Side-chain swaps in a minibinder against CheW

A valine in a loop of the chemotaxis protein CheW lies where two helices of an 81-residue minibinder meet its surface. The site around it is largely nonpolar, with lysines and asparagines among the hydrophobic side chains. This CheW comes from the Bacteroidota/Chlorobiota group, and the sequence shown may cover only one domain. All structures and binding changes described here are computational predictions, not experimental observations.

Target sequence: MEEVVKSSILMNQEGEKSEMMQLVTFELAGEIFGIDILKVQEISPMTKITRVPNAPHYVEGVINLRGKVIPVVDLRKILNLDLKGYDANTRIIVLHIEGKVIGILVDKMSEVIWVNKNSIETNPTQTDSKVSEGYIVGVVNLEDRLVILLDLYKVFNIQAEQKN

Starting binder sequence: MSPEERKERLFKEMQEKFLNVLDFFLDLFGVDDEEGLLELLEVFMEVFEEILEENGIELDEEKREMLKKEFREMLKEYLSQ

The two are predicted to dock like this:
Amino acid sequence: MEEVVKSSILMNQEGEKSEMMQLVTFELAGEIFGIDILKVQEISPMTKITRVPNAPHYVEGVINLRGKVIPVVDLRKILNLDLKGYDANTRIIVLHIEGKVIGILVDKMSEVIWVNKNSIETNPTQTDSKVSEGYIVGVVNLEDRLVILLDLYKVFNIQAEQKN
Amino acid sequence: MSPEERKERLFKEMQEKFLNVLDFFLDLFGVDDEEGLLELLEVFMEVFEEILEENGIELDEEKREMLKKEFREMLKEYLSQ
């Protein structure tokens, strides 16, 4: 069933491509979040993080990723979510946003999904999440779960350039 | 490419990477005091030495201090803009 639905979407993509986007999803403190796959450069398992003592508390430090020095933040601390220690499921999602390369720590990766932009609820009436509405683009209801779509520009206070 | 040319290219790449990390900490985190930025330099040098080792390059202490001085000068120049 799902495979047939995916095939139909692919065959209709030429007429509806501007209405679909692909999300990388992950867990933070038991909640499922999503971000635009176009902002994701790569996903890495935990590696040595070198602390930066005078950085804000949500900055874990920097990593060496194959010769690239990448700052890493704990997204749970930015979003004021409950913290847990690192484990085998912990991942670093490396983002590329407006020329900046930033790693974010997440508790666990989930699936990559296609969503219709029209299905994103931009003003949800029920939010059980502790996450500030200013960091949220909207919410997507998937069959048996809720995905909170993050606004990475707001999370990192990055200005988006106009592209025409 | 000679070993010396490869080493020089790697050093230039690391200088650019330092400026990118510096920009990140200045822009997003507002770390602009000299002490904080010198600590960032020490952290970057630690990671940079790891990258050099991965590329088969070992630094003696004299060369390490020369590179730290060079990055410190880059930091000063960057902040004066």
């Amino acid at each position: 069933m799902e495979e047939v639905v995916k095939s139909s979407i692919l065959m209709n993509q030429e007429g509806e491509k501007s209405e679909m986007m692909q999300l990388v999803t992950f867990e933070l403190a038991g909640e499922i979040f999503g971000i635009d796959i176009l902002k994701v450069q790569e996903i890495s398992p935990m590696t040595k993080i070198t602390r930066v003592p005078n950085a804000p508390h949500y900055v874990e430090g920097v990593i060496n990723l194959r010769g690239k020095v990448i700052p890493v933040v704990d997204l749970r601390k930015i979003l004021n979510l409950d913290l847990k220690g690192y484990d085998a499921n912990t991942r670093i999602i490396v983002l590329h946003i407006e020329g900046k390369v930033i790693g974010i720590l997440v508790d666990k990766m989930s699936e990559v999904i296609w969503v219709n932009k029209n299905s994103i609820e931009t003003n949800p009436t029920q939010t059980d999440s502790k996450v500030s509405e200013g960091y949220i683009v909207g919410v997507v209801n998937l069959e048996d779960r809720l995905v909170i779509l993050l606004d990475l520009y707001k999370v990192f206070n990055i200005q988006a350039e106009q592209k025409n | 490419m000679s070993p010396e040319e490869r080493k020089e290219r790697l050093f230039k790449e690391m200088q650019e990477k330092f400026l990118n990390v510096l920009d990140f900490f200045l822009d997003l985190f507002g770390v602009d005091d000299e002490e904080g930025l010198l600590e960032l330099l020490e952290v970057f040098m630690e990671v940079f030495e790891e990258i050099l080792e991965e590329n088969g390059i070992e630094l003696d202490e004299e060369k390490r201090e020369m590179l730290k001085k060079e990055f410190r000068e880059m930091l000063k120049e960057y902040l004066s803009q």

In the starting design, binder helix 1 lays F24, F25 and F29 across a stretch of the target that includes P56, V59, P71 and I102. Helix 2 brings L40 and V43 against that loop valine, target V52, and its glutamates reach target K48, N54 and N64. Each mutant carries one swap in the binder and is compared with the reference, meaning the best design up to that point.

Per the model, L40→Y probably leaves affinity for CheW about where it was. The helix 2 leucine rests against target V52, and the tyrosine does the same, but the binder shifts its pose. Binder F24 and F29 pick up target K100 and A55, respectively, while V21 loses target V69 and F25 loses target A55 and V59. The larger side chain seems to be accommodated by a rearrangement with no net benefit. The starting design remains the reference.

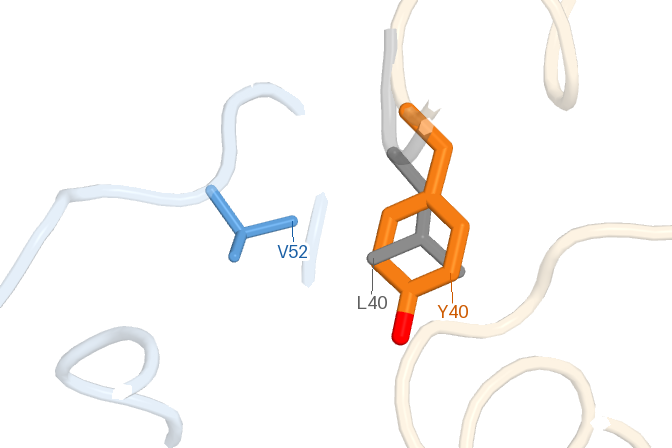
L40→Y beside target V52, with the old side chain in gray, the new one in orange and the target's residues in blue. Only one of the repeated predictions is pictured each time, with dashes for its possible hydrogen bonds; the description keeps to bonds found in a majority of the models.

The V43→A mutant's predicted grip on the target is much tighter than before. Valine at this helix 2 position presses on target T50 and V52, whereas alanine only grazes T50, R51, V52 and V62. Elsewhere, binder F24 gains target K100 and V101, and target P71 passes from binder F25 to F29. A plausible reading is that the branched valine crowds the target loop, and that a lone methyl group lets both helices settle more favorably. V43→A is carried forward as the new reference.

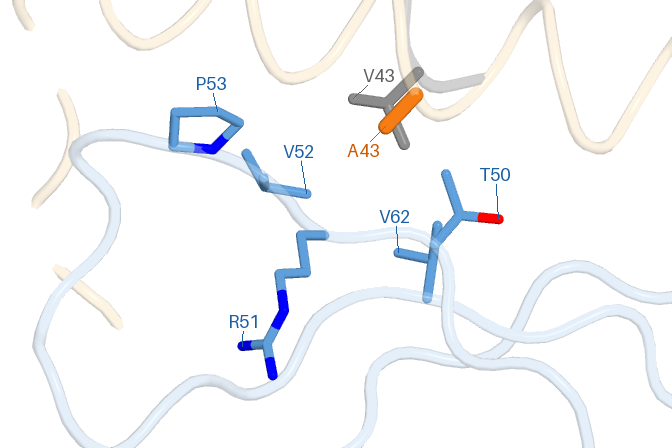
V43→A with target T50, R51, V52, P53 and V62.

Set against this reference, F29→M underperforms by a wide margin in the prediction. The helix 1 phenylalanine fits among target P56, Y58, V59, P71, V73 and I102. Methionine reaches only A55, P56 and V59. Binder F25 regains target P71 but loses V52 and A55, and the salt bridge from binder D23 to target K100 breaks. Although methionine is also hydrophobic, its thin, flexible chain apparently cannot fill this pocket as a flat ring does. The swap is dropped.

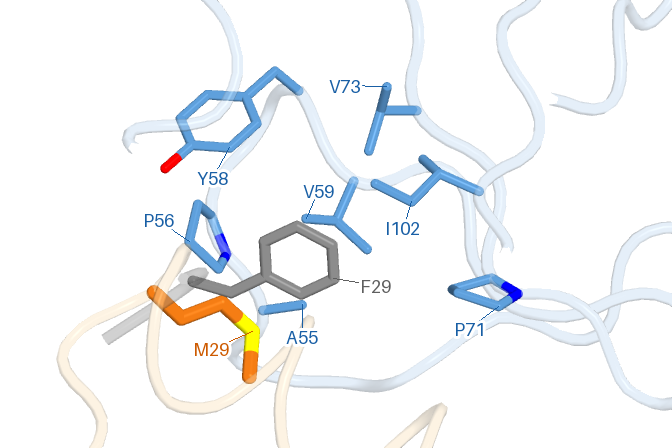
F29→M with target A55, P56, Y58, V59, P71, V73 and I102.

For the V21→F mutant, computed affinity stays about level with the reference. The helix 1 valine touches target V69, and the ring extends that contact to V62. Changes nearby run both ways: target K100 trades its salt bridge with binder D23 for one with D27, target I102 passes from binder F29 to L28, and binder F25 gains target P71 while losing V52. There is evidently room for a larger nonpolar group, but the gains and losses appear to cancel. V21 stays.

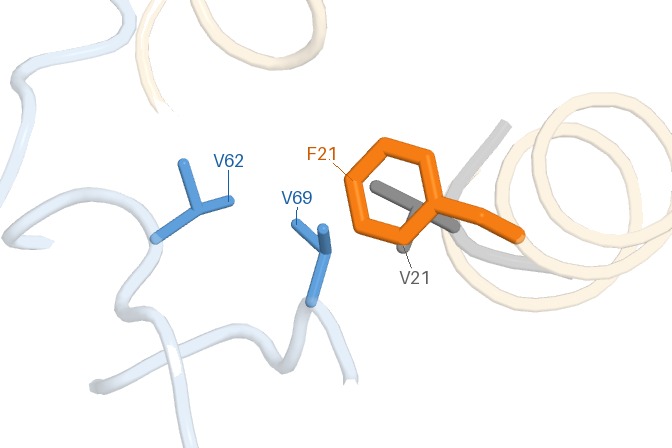
V21→F with target V62 and V69.

L40→K likely makes the design a far looser binder than the reference. The leucine lies against target V52, but with lysine the model finds no reliable placement for the binder, so no new contacts can be described. Putting a charge against a nonpolar side chain would be costly, since the charge gives up water without gaining a partner, and this may be the cause. The reference keeps L40.

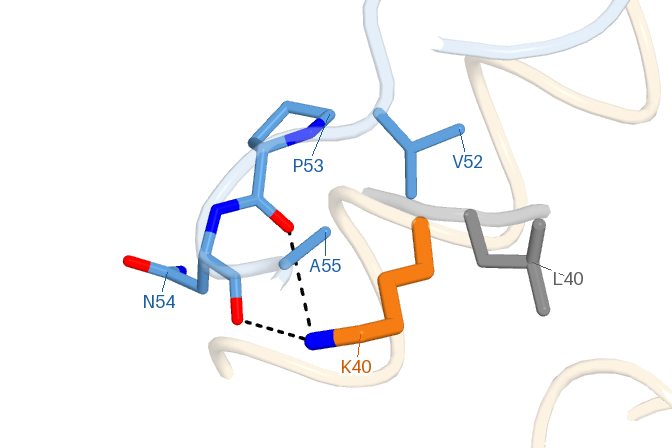
L40→K with target V52, P53, N54 and A55.

According to the model, E54→D makes little or no difference to affinity. Glutamate at this helix 2 position hydrogen-bonds to target N64, and aspartate makes the same bond despite being one carbon shorter. Either carboxylate seems able to reach the asparagine's amide. The reference is unchanged.

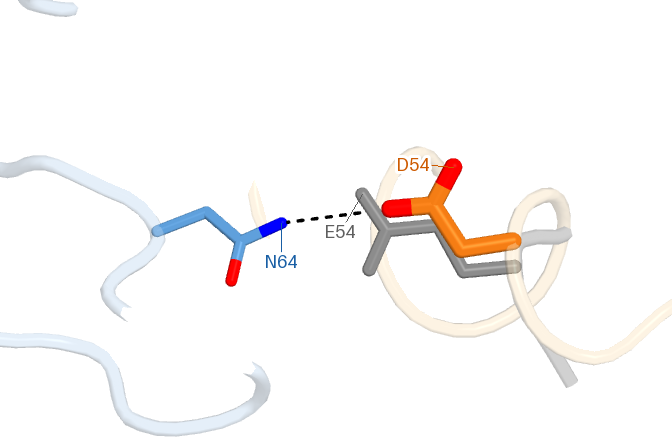
E54→D with target N64.

The A43→S mutant's modelled hold on CheW is looser than that of the reference. Where alanine lightly brushes the target loop, serine hydrogen-bonds to the backbone of target R51 and sits against V52. Binder V47 loses target V69, and target I102 passes from binder F29 to L28. The new bond may not repay the cost of stripping water from a hydroxyl in a tight space. Together with the valine result, this suggests that position 43 suits a side chain that is both very small and nonpolar. A43 is retained.

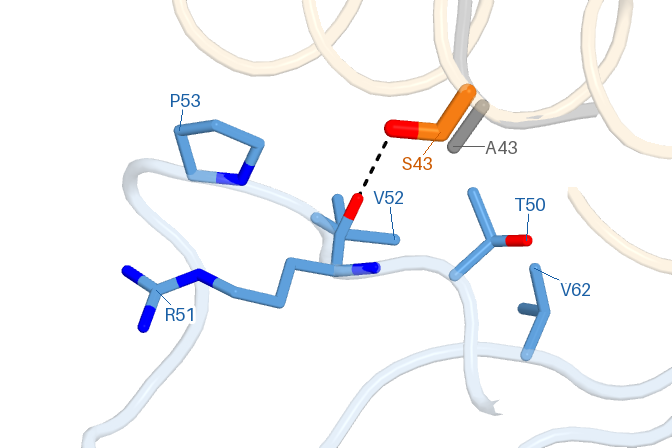
A43→S with target T50, R51, V52, P53 and V62.

In the prediction, L40→F falls far short of the reference. The ring touches target V52 just as leucine does, but helix 1 is disturbed: binder F25 loses target A55, and F29 loses target P71 and I102, although D27 gains a salt bridge to target K100. Bulk alone is an incomplete explanation, because tyrosine at this position is roughly neutral. That mutant, however, still has V43 and adopts a shifted pose. The fit reached with A43 may leave less room for a ring, though the two rings are not compared on the same background. L40 stays.

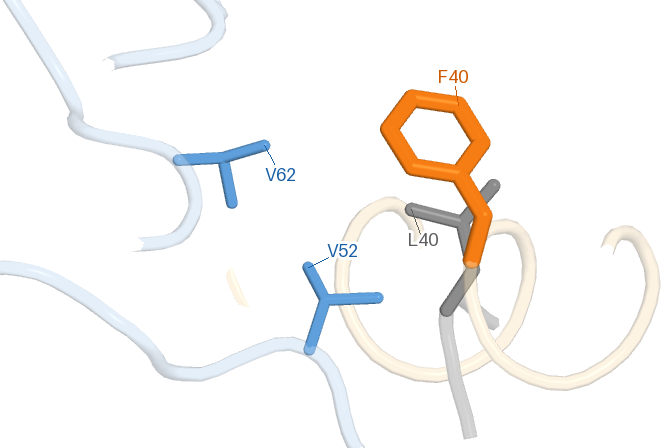
L40→F with target V52 and V62.

For the E39→L mutant, predicted affinity falls relative to the reference. The helix 2 glutamate lies along target P53 and N54 and hydrogen-bonds to N54. Leucine keeps the contact with both residues but cannot make the bond. With no other contact changing, the loss points to the value of a polar link to this loop. The swap is not kept.

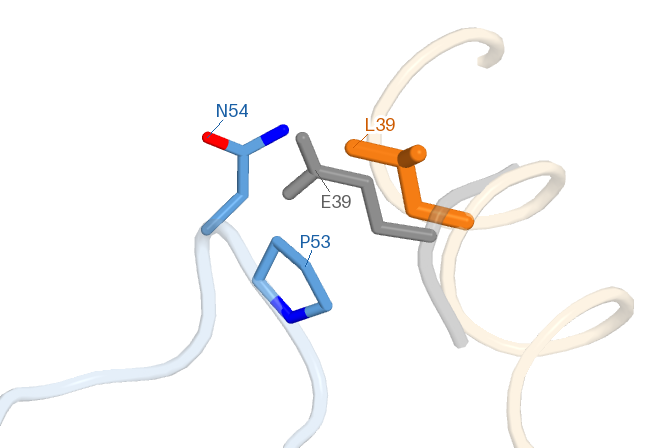
E39→L with target P53 and N54.

F29→Y is expected to make the design a much weaker binder than the reference. Of the pocket that phenylalanine occupies, tyrosine retains only target P56, giving up Y58, V59, P71, V73 and I102. Binder F24 also loses target K100 and V101, and F25 trades target A55 for P71. A new salt bridge from binder D27 to target K100 does not make up the difference. The added hydroxyl probably finds neither room nor a partner in the pocket and displaces the ring. F29 remains.

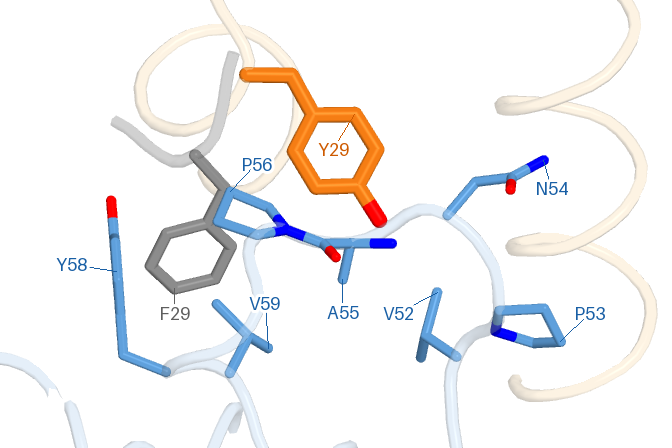
F29→Y with target V52, P53, N54, A55, P56, Y58 and V59.

Per the model, E50→L probably lowers affinity for the target. The helix 2 glutamate forms a salt bridge with target K48, whereas leucine makes no lasting contact with CheW. The swap appears to remove a useful charge pair and to offer nonpolar surface where the target has nothing to match it. The reference keeps E50.

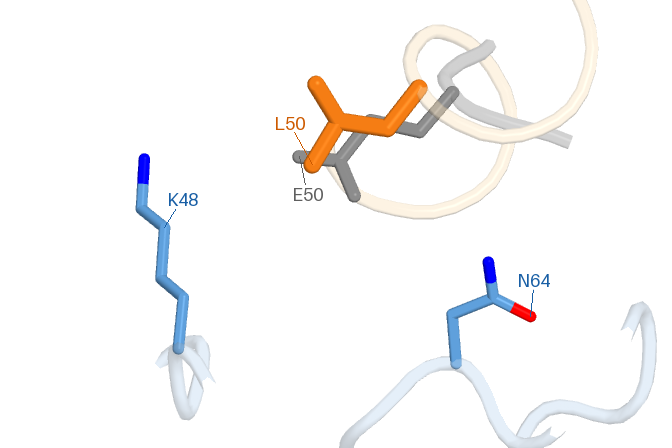
E50→L with target K48 and N64.

The G36→A mutant's computed grip is far looser than before. This helix 2 glycine just skims target V52 and N54, and alanine skims only N54. The effects extend to helix 1, where binder F24 loses target V101, F25 loses target A55 and F29 loses target P71, while F25 gains P71 and L28 gains target F156. Alanine usually stabilizes a helix better than glycine, so the likelier cause lies at the interface, where even a methyl group may hold the binder away from the loop. G36 is retained.

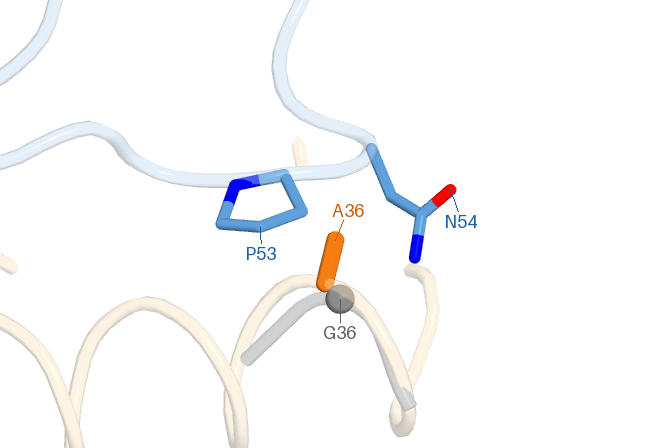
G36→A with target P53 and N54.

Measured against the reference in the model, K17→S outperforms it by a large margin. The helix 1 lysine lies against target K68, placing like charges close together. Serine instead touches target V69 and hydrogen-bonds to its backbone. Further along the helix, binder N20 gains a hydrogen bond to the backbone of target V101, and L28 gains a backbone hydrogen bond with target Y58 and trades target I158 for F156. Binder F25 loses target A55 and V62. Relief of charge repulsion, a closer approach and the new bonds may all contribute, and this mutant does not separate them. The reference becomes V43→A + K17→S.

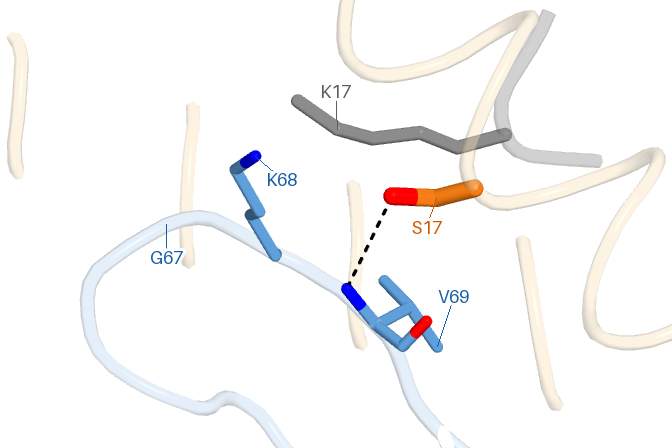
K17→S with target G67, K68 and V69.

For the F24→V mutant, modelled affinity rises above that of the new reference. The helix 1 phenylalanine touches target P71, K100, V101 and I102, and valine keeps only P71 and K100. In exchange, binder D27 and L28 close in on target K100, with D27 forming a salt bridge, while L28 gives up its backbone bond with target Y58. The smaller side chain may let its neighbors approach the lysine more closely, which would outweigh its own lost contact. The reference is now V43→A + K17→S + F24→V.

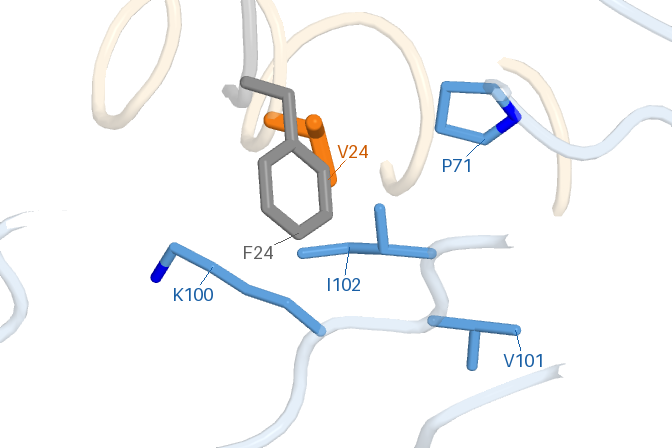
F24→V with target P71, K100, V101 and I102.

L28→M likely leaves the binder neither tighter nor looser than the reference. The helix 1 leucine meets target K100, F156 and I158. Methionine keeps K100 and F156 and exchanges I158 for I102, and binder V31 comes into contact with target P56. The two nonpolar side chains are similar in size and seem to serve this patch equally well. L28 stays.

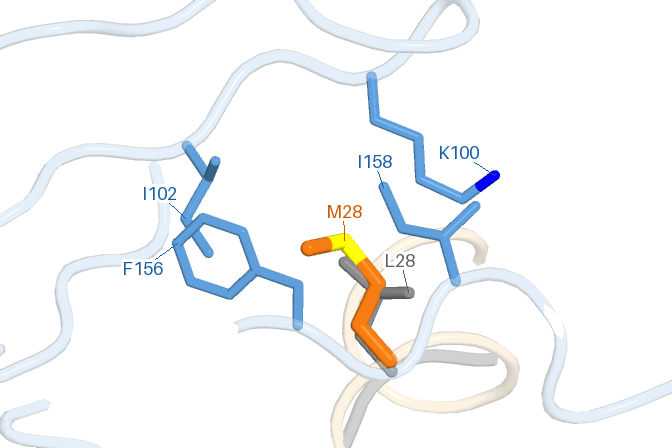
L28→M with target K100, I102, F156 and I158.

On the current reference, the model indicates that F29→M probably reduces affinity. Phenylalanine here contacts target P56, Y58, V59 and V73, and methionine holds on to P56 alone. The predicted penalty is smaller than on the earlier background, but its direction is the same, again suggesting that the pocket is best filled by the plain aromatic ring. The swap is dropped.

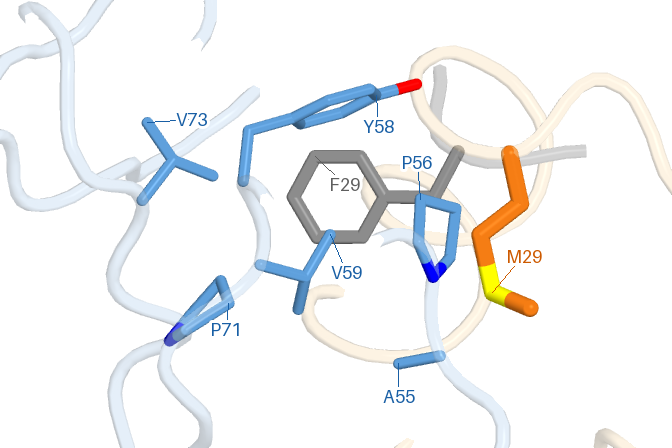
F29→M with target A55, P56, Y58, V59, P71 and V73.

The E39→N mutant's predicted grip is about as tight as before. Asparagine gives up the glutamate's contact and hydrogen bond with target N54, but it stays against P53 and bonds to that residue's backbone. Read alongside the leucine mutant, this suggests that a hydrogen bond to the loop matters more at position 39 than a negative charge does. The reference keeps E39.

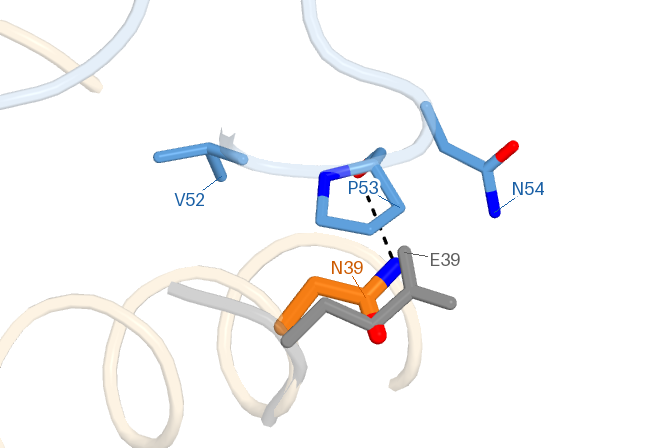
E39→N with target V52, P53 and N54.

In the computed comparison, V21→I roughly matches the reference. Both side chains rest on target V69, and the extra carbon of isoleucine finds no new partner. As with phenylalanine, added nonpolar bulk at this helix 1 position appears to be tolerated without being rewarded. V21 stays.

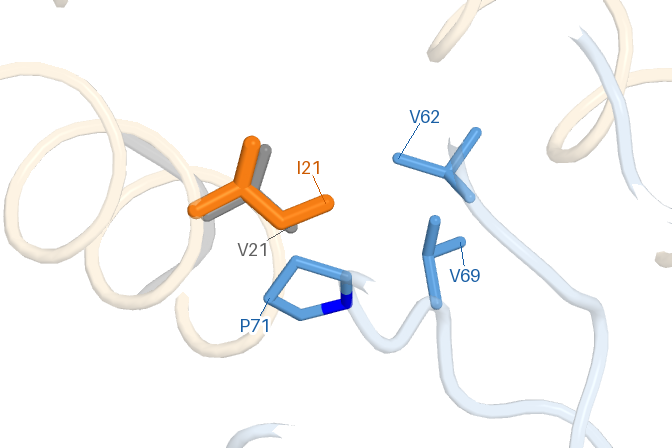
V21→I with target V62, V69 and P71.

The best design overall is V43→A + K17→S + F24→V. It is predicted to bind far more tightly than the starting design, and its interface is modelled with confidence.

Final binder sequence: MSPEERKERLFKEMQESFLNVLDVFLDLFGVDDEEGLLELLEAFMEVFEEILEENGIELDEEKREMLKKEFREMLKEYLSQ

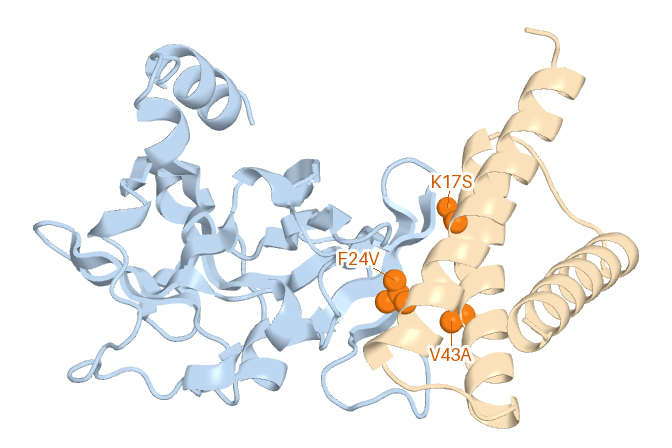
The whole final complex, with the target in pale blue, the binder in pale orange and the side chains that differ from the start as orange spheres.

Against this site on CheW, the predictions favor a nonpolar core with small side chains where the binder comes closest. Binder F29 fills the pocket formed by target P56, Y58, V59 and V73, with F25 alongside on target V52, V59, V62 and P71, and L40 on target V52. Next to the V52 loop, the model prefers glycine at binder position 36 and alanine at 43. It prefers serine to lysine at 17, by the backbone of target V69, and valine to phenylalanine at 24. Positions 21 and 28 accept each of the nonpolar alternatives tried.

Around that core, the predictions favor an acidic residue at binder position 50 for target K48 and a hydrogen-bonding residue at 39 for target P53 or N54. Either acid serves at 54 for target N64, and binder D23 and D27 pair with target K100 in the final model. The changes to avoid are methionine or tyrosine at 29, lysine at 40 or phenylalanine there alongside A43, extra bulk at 36 or 43, a hydroxyl at 43, and leucine in place of the polar side chains at 39 and 50.